Designing a minibinder for a Haladaptatus DUF7344 protein

The target, a DUF7344 domain-containing protein from an unclassified Haladaptatus: MSSTNVDNRRLSVETIHELLADRQRRLVLVHLHETDKSTFPLSDLVEVLQVGEDEESKRRARINLLHKHLPKLADYDIVEYDRQDEAVRYRGDTQLETLFEISTFYE

The starting binder, 81 residues long: MSKEEILAEIEEVMDLIRKRPGEPDVMVDFGFGFAMRLAAEAGSPAAEERIREIREARGGDQETMERILAFLEDLERELRA

Co-folded model of the target and the binder:
Amino acid sequence: MSSTNVDNRRLSVETIHELLADRQRRLVLVHLHETDKSTFPLSDLVEVLQVGEDEESKRRARINLLHKHLPKLADYDIVEYDRQDEAVRYRGDTQLETLFEISTFYE
Amino acid sequence: MSKEEILAEIEEVMDLIRKRPGEPDVMVDFGFGFAMRLAAEAGSPAAEERIREIREARGGDQETMERILAFLEDLERELRA
């Protein structure tokens, strides 16, 4: 409980850079920010990664989401992953949302 | 944010730009995002205008990163004065 801090709104500069430096993670974050929803099926996020139409590419992308990207985002309370429903809940982060609104970063 | 926190974050951003250049376009966008937020937190409308002008100017990514660094150095100096 105490390791999951919903009031942790000030991520370090280095952490934010780390979160945004990975292309797949960046695409997910931009999609979560731009879409007017709070809950996303995991399959939707796989499509966002634009990894190709073949099933092997999609399977590898799903593995990267489940074992790399979503755990890292969850560690900072940006998302919650529901394993039973295979769905991602977007909690957001004030610094990231401000960054996306001001920057041409995701163009 | 307190003045001390703003100064510390300015130094973190400058260090990151200098030490861990990612893809140039990503680093430029990252630098603008933080520079704009830091100018706003510092409560300096003049600084906000200056960084917006740098963002709207057109130039290469390397030149733009140097302008962002110079801007952050100036903002730091202003806050310490």

The site includes a helical stretch of the target around Val13, Glu14 and His17, with Arg10 just before it. A second helix contributes Thr98, Leu99 and Ile102, then leads into a loop bearing Phe105 and Tyr106. Nothing here is measured in a lab: all structures and outcomes are computed. The starting binder has no reliable predicted pose, and each variant is compared with its parent, the best design so far.

1. Is predicted binding lost with K19R? Lys19 sits in the binder's first helix, with no dependable contacts yet. Result: No, it's gained. The binder now has a modelled pose, in which Arg19 forms a salt bridge with target Glu14. Both side chains are positive, but arginine's broad guanidinium group may pair better with this carboxylate. This variant becomes the parent.

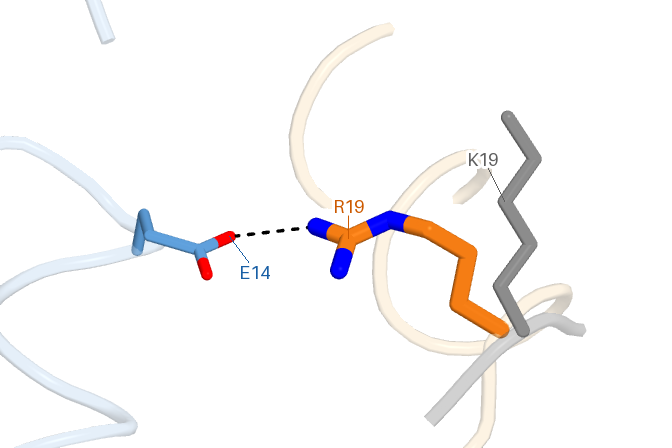
K19R beside target Glu14, with the old side chain in gray, the new one in orange and target residues in blue. In every panel, a dashed line is a polar contact in that particular model; a bond that most other predictions lack is treated as absent in the text.

2. Is the binder improved by E12S+L16H? In the first helix, Glu12 rests against target Val13 and Leu16 against target His17. Result: It appears not; predicted binding worsens. The pose becomes uncertain. A shorter side chain at 12 and a more polar one at 16 could each weaken the packing.

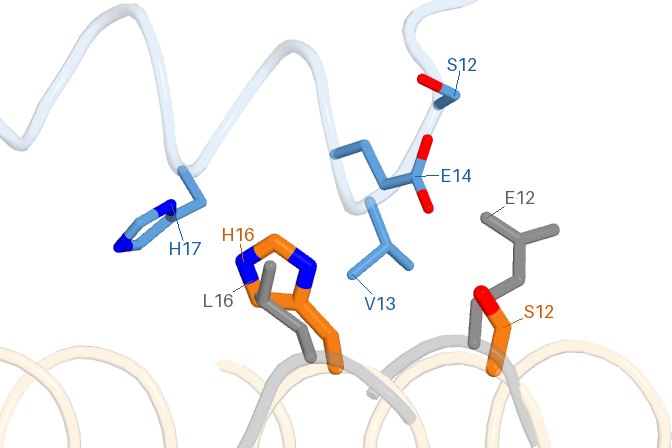
E12S+L16H with target Ser12, Val13, Glu14 and His17.

3. Should we expect P21K to boost binding? Pro21, in the loop between the binder's first two helices, leans on target His17. Result: No, expect a decline. No trustworthy pose emerges. Proline's rigid ring may hold the loop in a shape that flexible lysine cannot maintain.

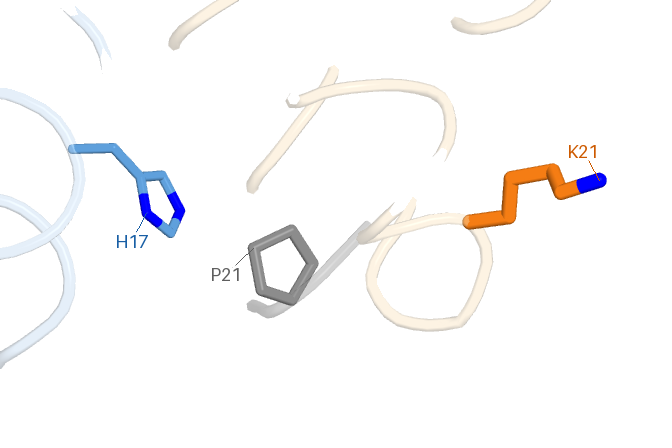
P21K near target His17, with the variant laid onto the parent's pose.

4. Does M27H+F30H+G33Y+R37M give better affinity than the parent? All four are in the second helix. Met27 touches target His17, Phe30 covers Val13, Ile16 and His17, and Gly33 grazes Leu99, Ile102 and Ser103. Arg37 meets target Thr98, close to the like-charged Arg10. Result: No, much poorer predicted affinity. The model cannot place the binder with confidence. The histidines may be too polar or the tyrosine too bulky, but their effects cannot be separated.

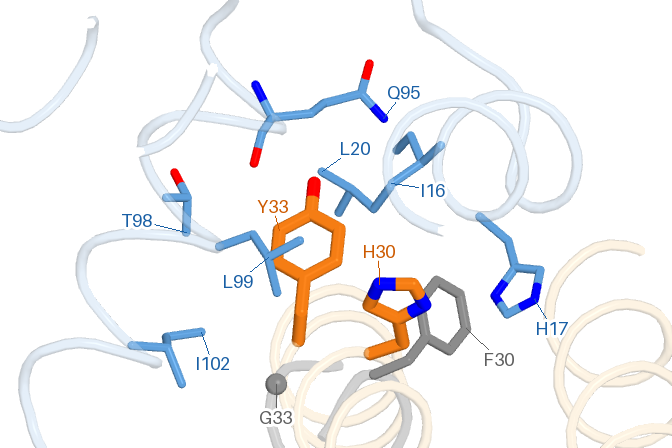
F30H+G33Y amid target Ile16, His17, Leu99 and Ile102.

5. Does D29K+F34Y leave the target more firmly bound? On the second helix, Asp29 lies against target Phe105, and Phe34 against Val13, Ile16 and Leu99. Result: Yes, more firmly, by prediction. Lys29 still meets Phe105, while Tyr34 keeps Val13 and Leu99. Lysine may suit the target's acidic C-terminus better than aspartate, though either mutation could be responsible. Both carry forward.

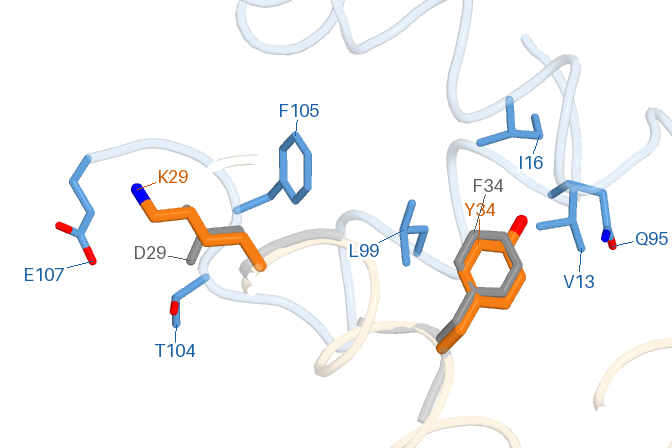
D29K+F34Y with target Val13, Ile16, Leu99 and Phe105.

6. Would the binder do better or worse after K29F+F30H+Y34T+R37I? Lys29 touches target Phe105, Phe30 and Tyr34 cover the patch around Val13, and Arg37 lies on Thr98 and Ile102. Result: Far worse, the model predicts. There is no credible pose. Replacing two aromatics with smaller, more polar residues plausibly strips away hydrophobic packing, although no single mutation can be blamed.

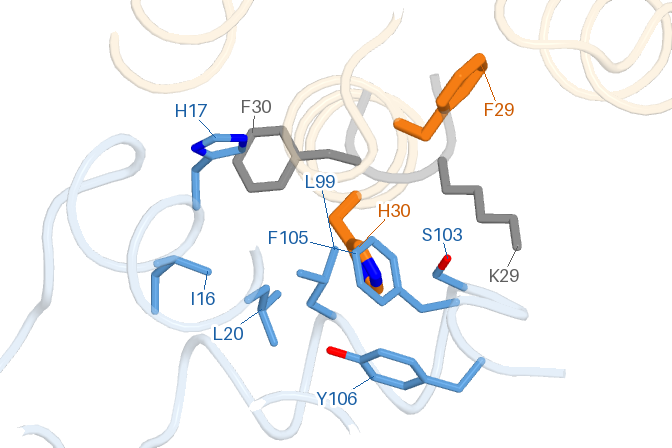
K29F+F30H near target Ile16, His17 and Phe105, with the variant laid onto the parent's pose.

7. Is predicted binding lost with A40R? Ala40, further along the second helix, has no consistent contact with the target. Result: No, it's gained, and by a wide margin. Arg40 only brushes target Glu101, while the backbone of binder Pro21 gains a hydrogen bond to target His17. Positive charge near Glu101 may help, but so light a contact hardly explains the gain. This is the new parent.

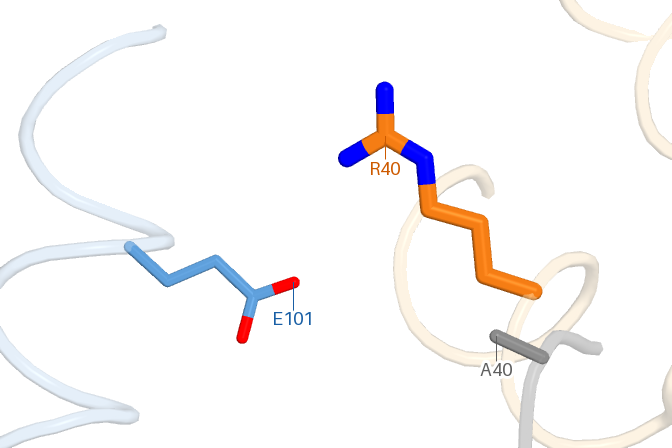
A40R beside target Glu101.

8. Is the binder improved by R37F? Arg37 now hydrogen-bonds to target Thr98, forms a salt bridge with Glu101 and touches Ile102, still near Arg10. Result: It appears not; predicted binding worsens. Phe37 keeps only Thr98. The Pro21 hydrogen bond goes, although binder Met1 and Glu9 pick up target Arg10. A rigid, bulky ring may fit poorly along this polar edge.

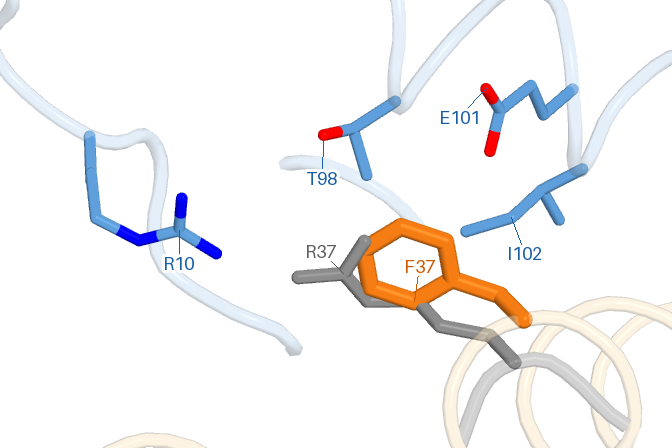
R37F with target Arg10, Thr98, Glu101 and Ile102.

9. Should we expect K29L to boost binding? Lys29 lies along target Phe105 and Tyr106 and hydrogen-bonds to the Tyr106 backbone. Result: No, expect a steep decline. Leu29 retains Phe105 but loses Tyr106, and the Pro21 hydrogen bond disappears. Leucine can pack, but it lacks the reach and the amino group that probably let lysine secure this loop.

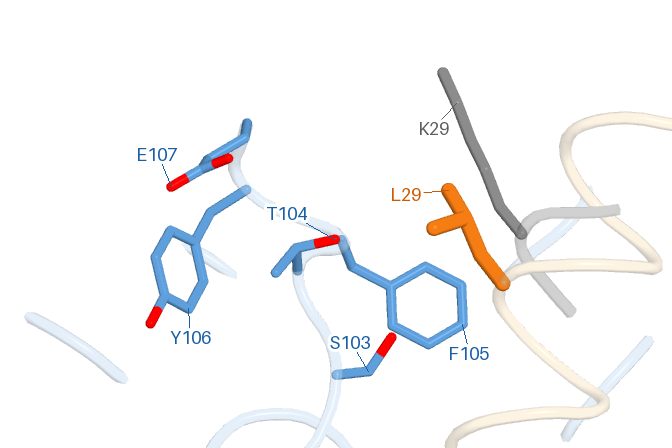
K29L beside the target's Ser103 to Glu107 stretch.

10. Does L16P give better affinity than the parent? Leu16 sits against target Glu14 and His17. Result: No, far poorer predicted affinity. The pose is no longer reliable. Proline cannot donate the backbone hydrogen bond a helix needs, so it probably distorts the first helix as well as removing leucine's packing.

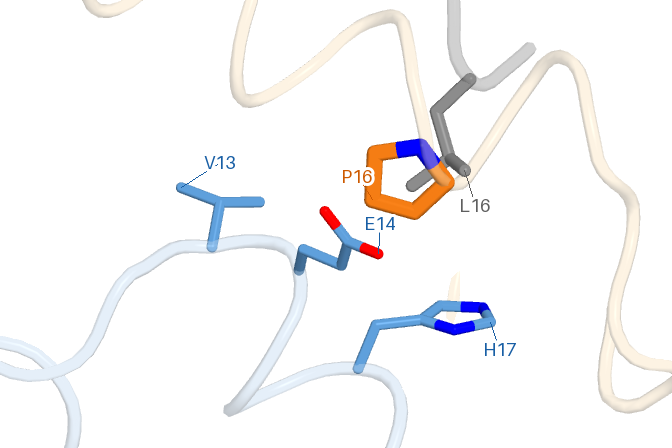
L16P with target Val13, Glu14 and His17.

11. Does K29I leave the target more firmly bound? The residue replaced is again Lys29, with its contacts to target Phe105 and Tyr106. Result: No, much less firmly in the model. Ile29 instead touches target Ser103 and makes a backbone hydrogen bond to it. As with leucine, a purely hydrocarbon side chain seems unable to stand in for lysine's long, charged one.

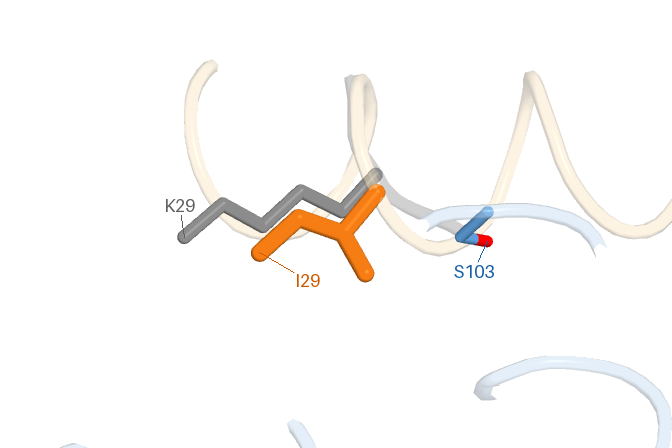
K29I near target Ser103, with the parent laid onto the new pose.

12. Would the binder do better or worse after E12S alone? Glu12 rests on target Val13. Result: Much worse, according to the prediction. Ser12 still touches Val13, binder Val26 gains target Tyr106, and the Pro21 hydrogen bond is lost. These shifts do not clearly account for the drop; serine's weaker preference for helices may contribute.

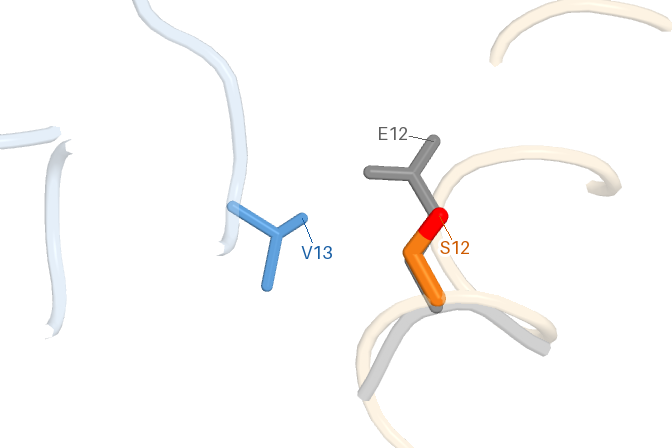
E12S beside target Val13.

13. Is predicted binding lost with R37V? This mutation replaces Arg37, the partner of target Thr98, Glu101 and Ile102. Result: No, it's roughly preserved. Val37 only skims Thr98 and Ile102, while binder Glu9 gains a salt bridge with target Arg10. The bridge to Glu101 therefore looks dispensable, perhaps offset by relief from Arg10's repulsion. That suggests phenylalanine's trouble is its bulk or shape. The parent stays.

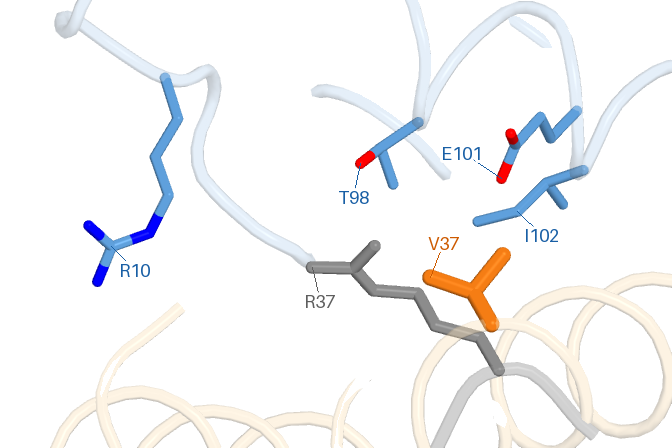
R37V with target Arg10, Thr98, Glu101 and Ile102.

14. Is the binder improved by M27I+G33A? Met27 touches target His17, and Gly33 lies just within reach of Ile102 and Phe105. Result: It appears not; predicted binding worsens. Ile27 keeps His17 and Ala33 settles against Leu99 and Ile102, so the contacts offer no clear explanation. Branched isoleucine may suit the helix less than methionine, but neither mutation is tested alone.

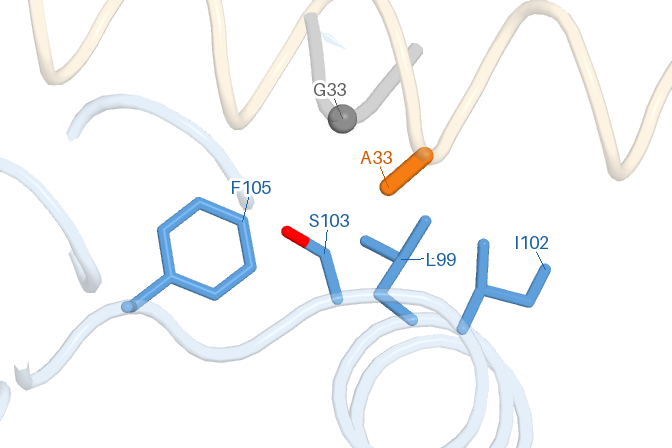
G33A with target Leu99, Ile102, Ser103 and Phe105.

15. Should we expect F32V to boost binding? Phe32, in the second helix, makes only glancing contact with target Phe105. Result: No, expect about the same. Val32 lightly touches Ile102 and Ser103, so this position seems peripheral. The Pro21 hydrogen bond vanishes at no evident cost, which argues against it being essential. The parent stays.

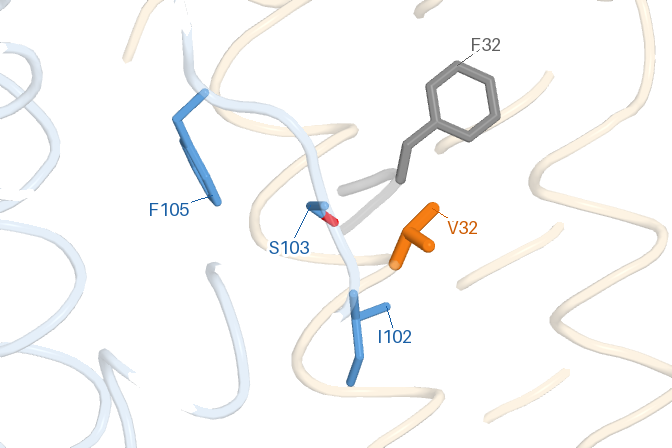
F32V with target Ile102, Ser103 and Phe105.

16. Does V26M+F30L+G33A+R37Q give better affinity than the parent? Along the second helix, Val26 skims target His17, Ala21 and Tyr106, and Phe30 covers Val13 and His17. Gly33 grazes Ile102 and Phe105, while Arg37 engages Thr98, Glu101 and Ile102. Result: Yes, better predicted affinity. Met26 reaches target Arg26 and Phe105, Leu30 spans His17 and Phe105, and Ala33 meets Leu99 and Ile102. Gln37 hydrogen-bonds to target Gln95 and rests on Thr98. Binder Met1 and Glu9 gain target Arg10, binder Phe32 packs against Ile102, and the Pro21 hydrogen bond goes. Fuller hydrophobic packing and less repulsion are plausible causes, with the credit belonging to the set. All four are kept.

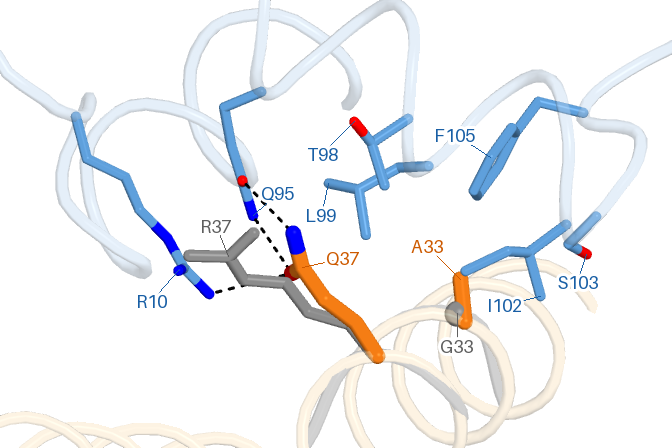
G33A+R37Q with target Arg10, Gln95, Thr98, Leu99 and Ile102, the parent laid onto the new pose.

That variant is the best overall, with a confident modelled interface and far better predicted binding than the start. It carries K19R+V26M+D29K+F30L+G33A+F34Y+R37Q+A40R.

The final sequence: MSKEEILAEIEEVMDLIRRRPGEPDMMVKLGFAYAMQLAREAGSPAAEERIREIREARGGDQETMERILAFLEDLERELRA

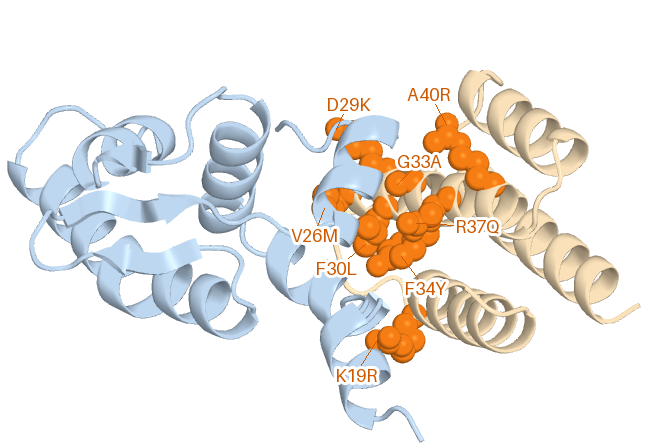
The final complex, with the target in pale blue, the binder in pale orange and side chains that differ from the start as orange spheres.

So what does this target want? The predictions favor a largely hydrophobic second helix. Binder Met26 and Leu30 meet target Phe105, small Ala33 fits against Leu99 and Ile102, and aromatic Tyr34 covers Val13, Ile16 and Leu99, though none is tested alone. From the first helix and loop, Glu12, Leu16 and Pro21 cover target Val13 and His17.

Around that core, the predictions favor well-placed charges: lysine at binder position 29 to reach the target's Tyr106 backbone, arginine at 19 for target Glu14, and arginine at 40, whose benefit remains largely unexplained. Binder Glu5 pairs with target Arg9, and Glu9 and Glu41 with target Arg10. Position 37 tolerates valine and holds glutamine in the best design, while 32 accepts phenylalanine or valine.

The predictions disfavor serine at 12, proline at 16, lysine at 21, leucine or isoleucine at 29, and phenylalanine at 37. Histidine at 30 and substitutions at 27 also deserve caution, although they appear only alongside other mutations.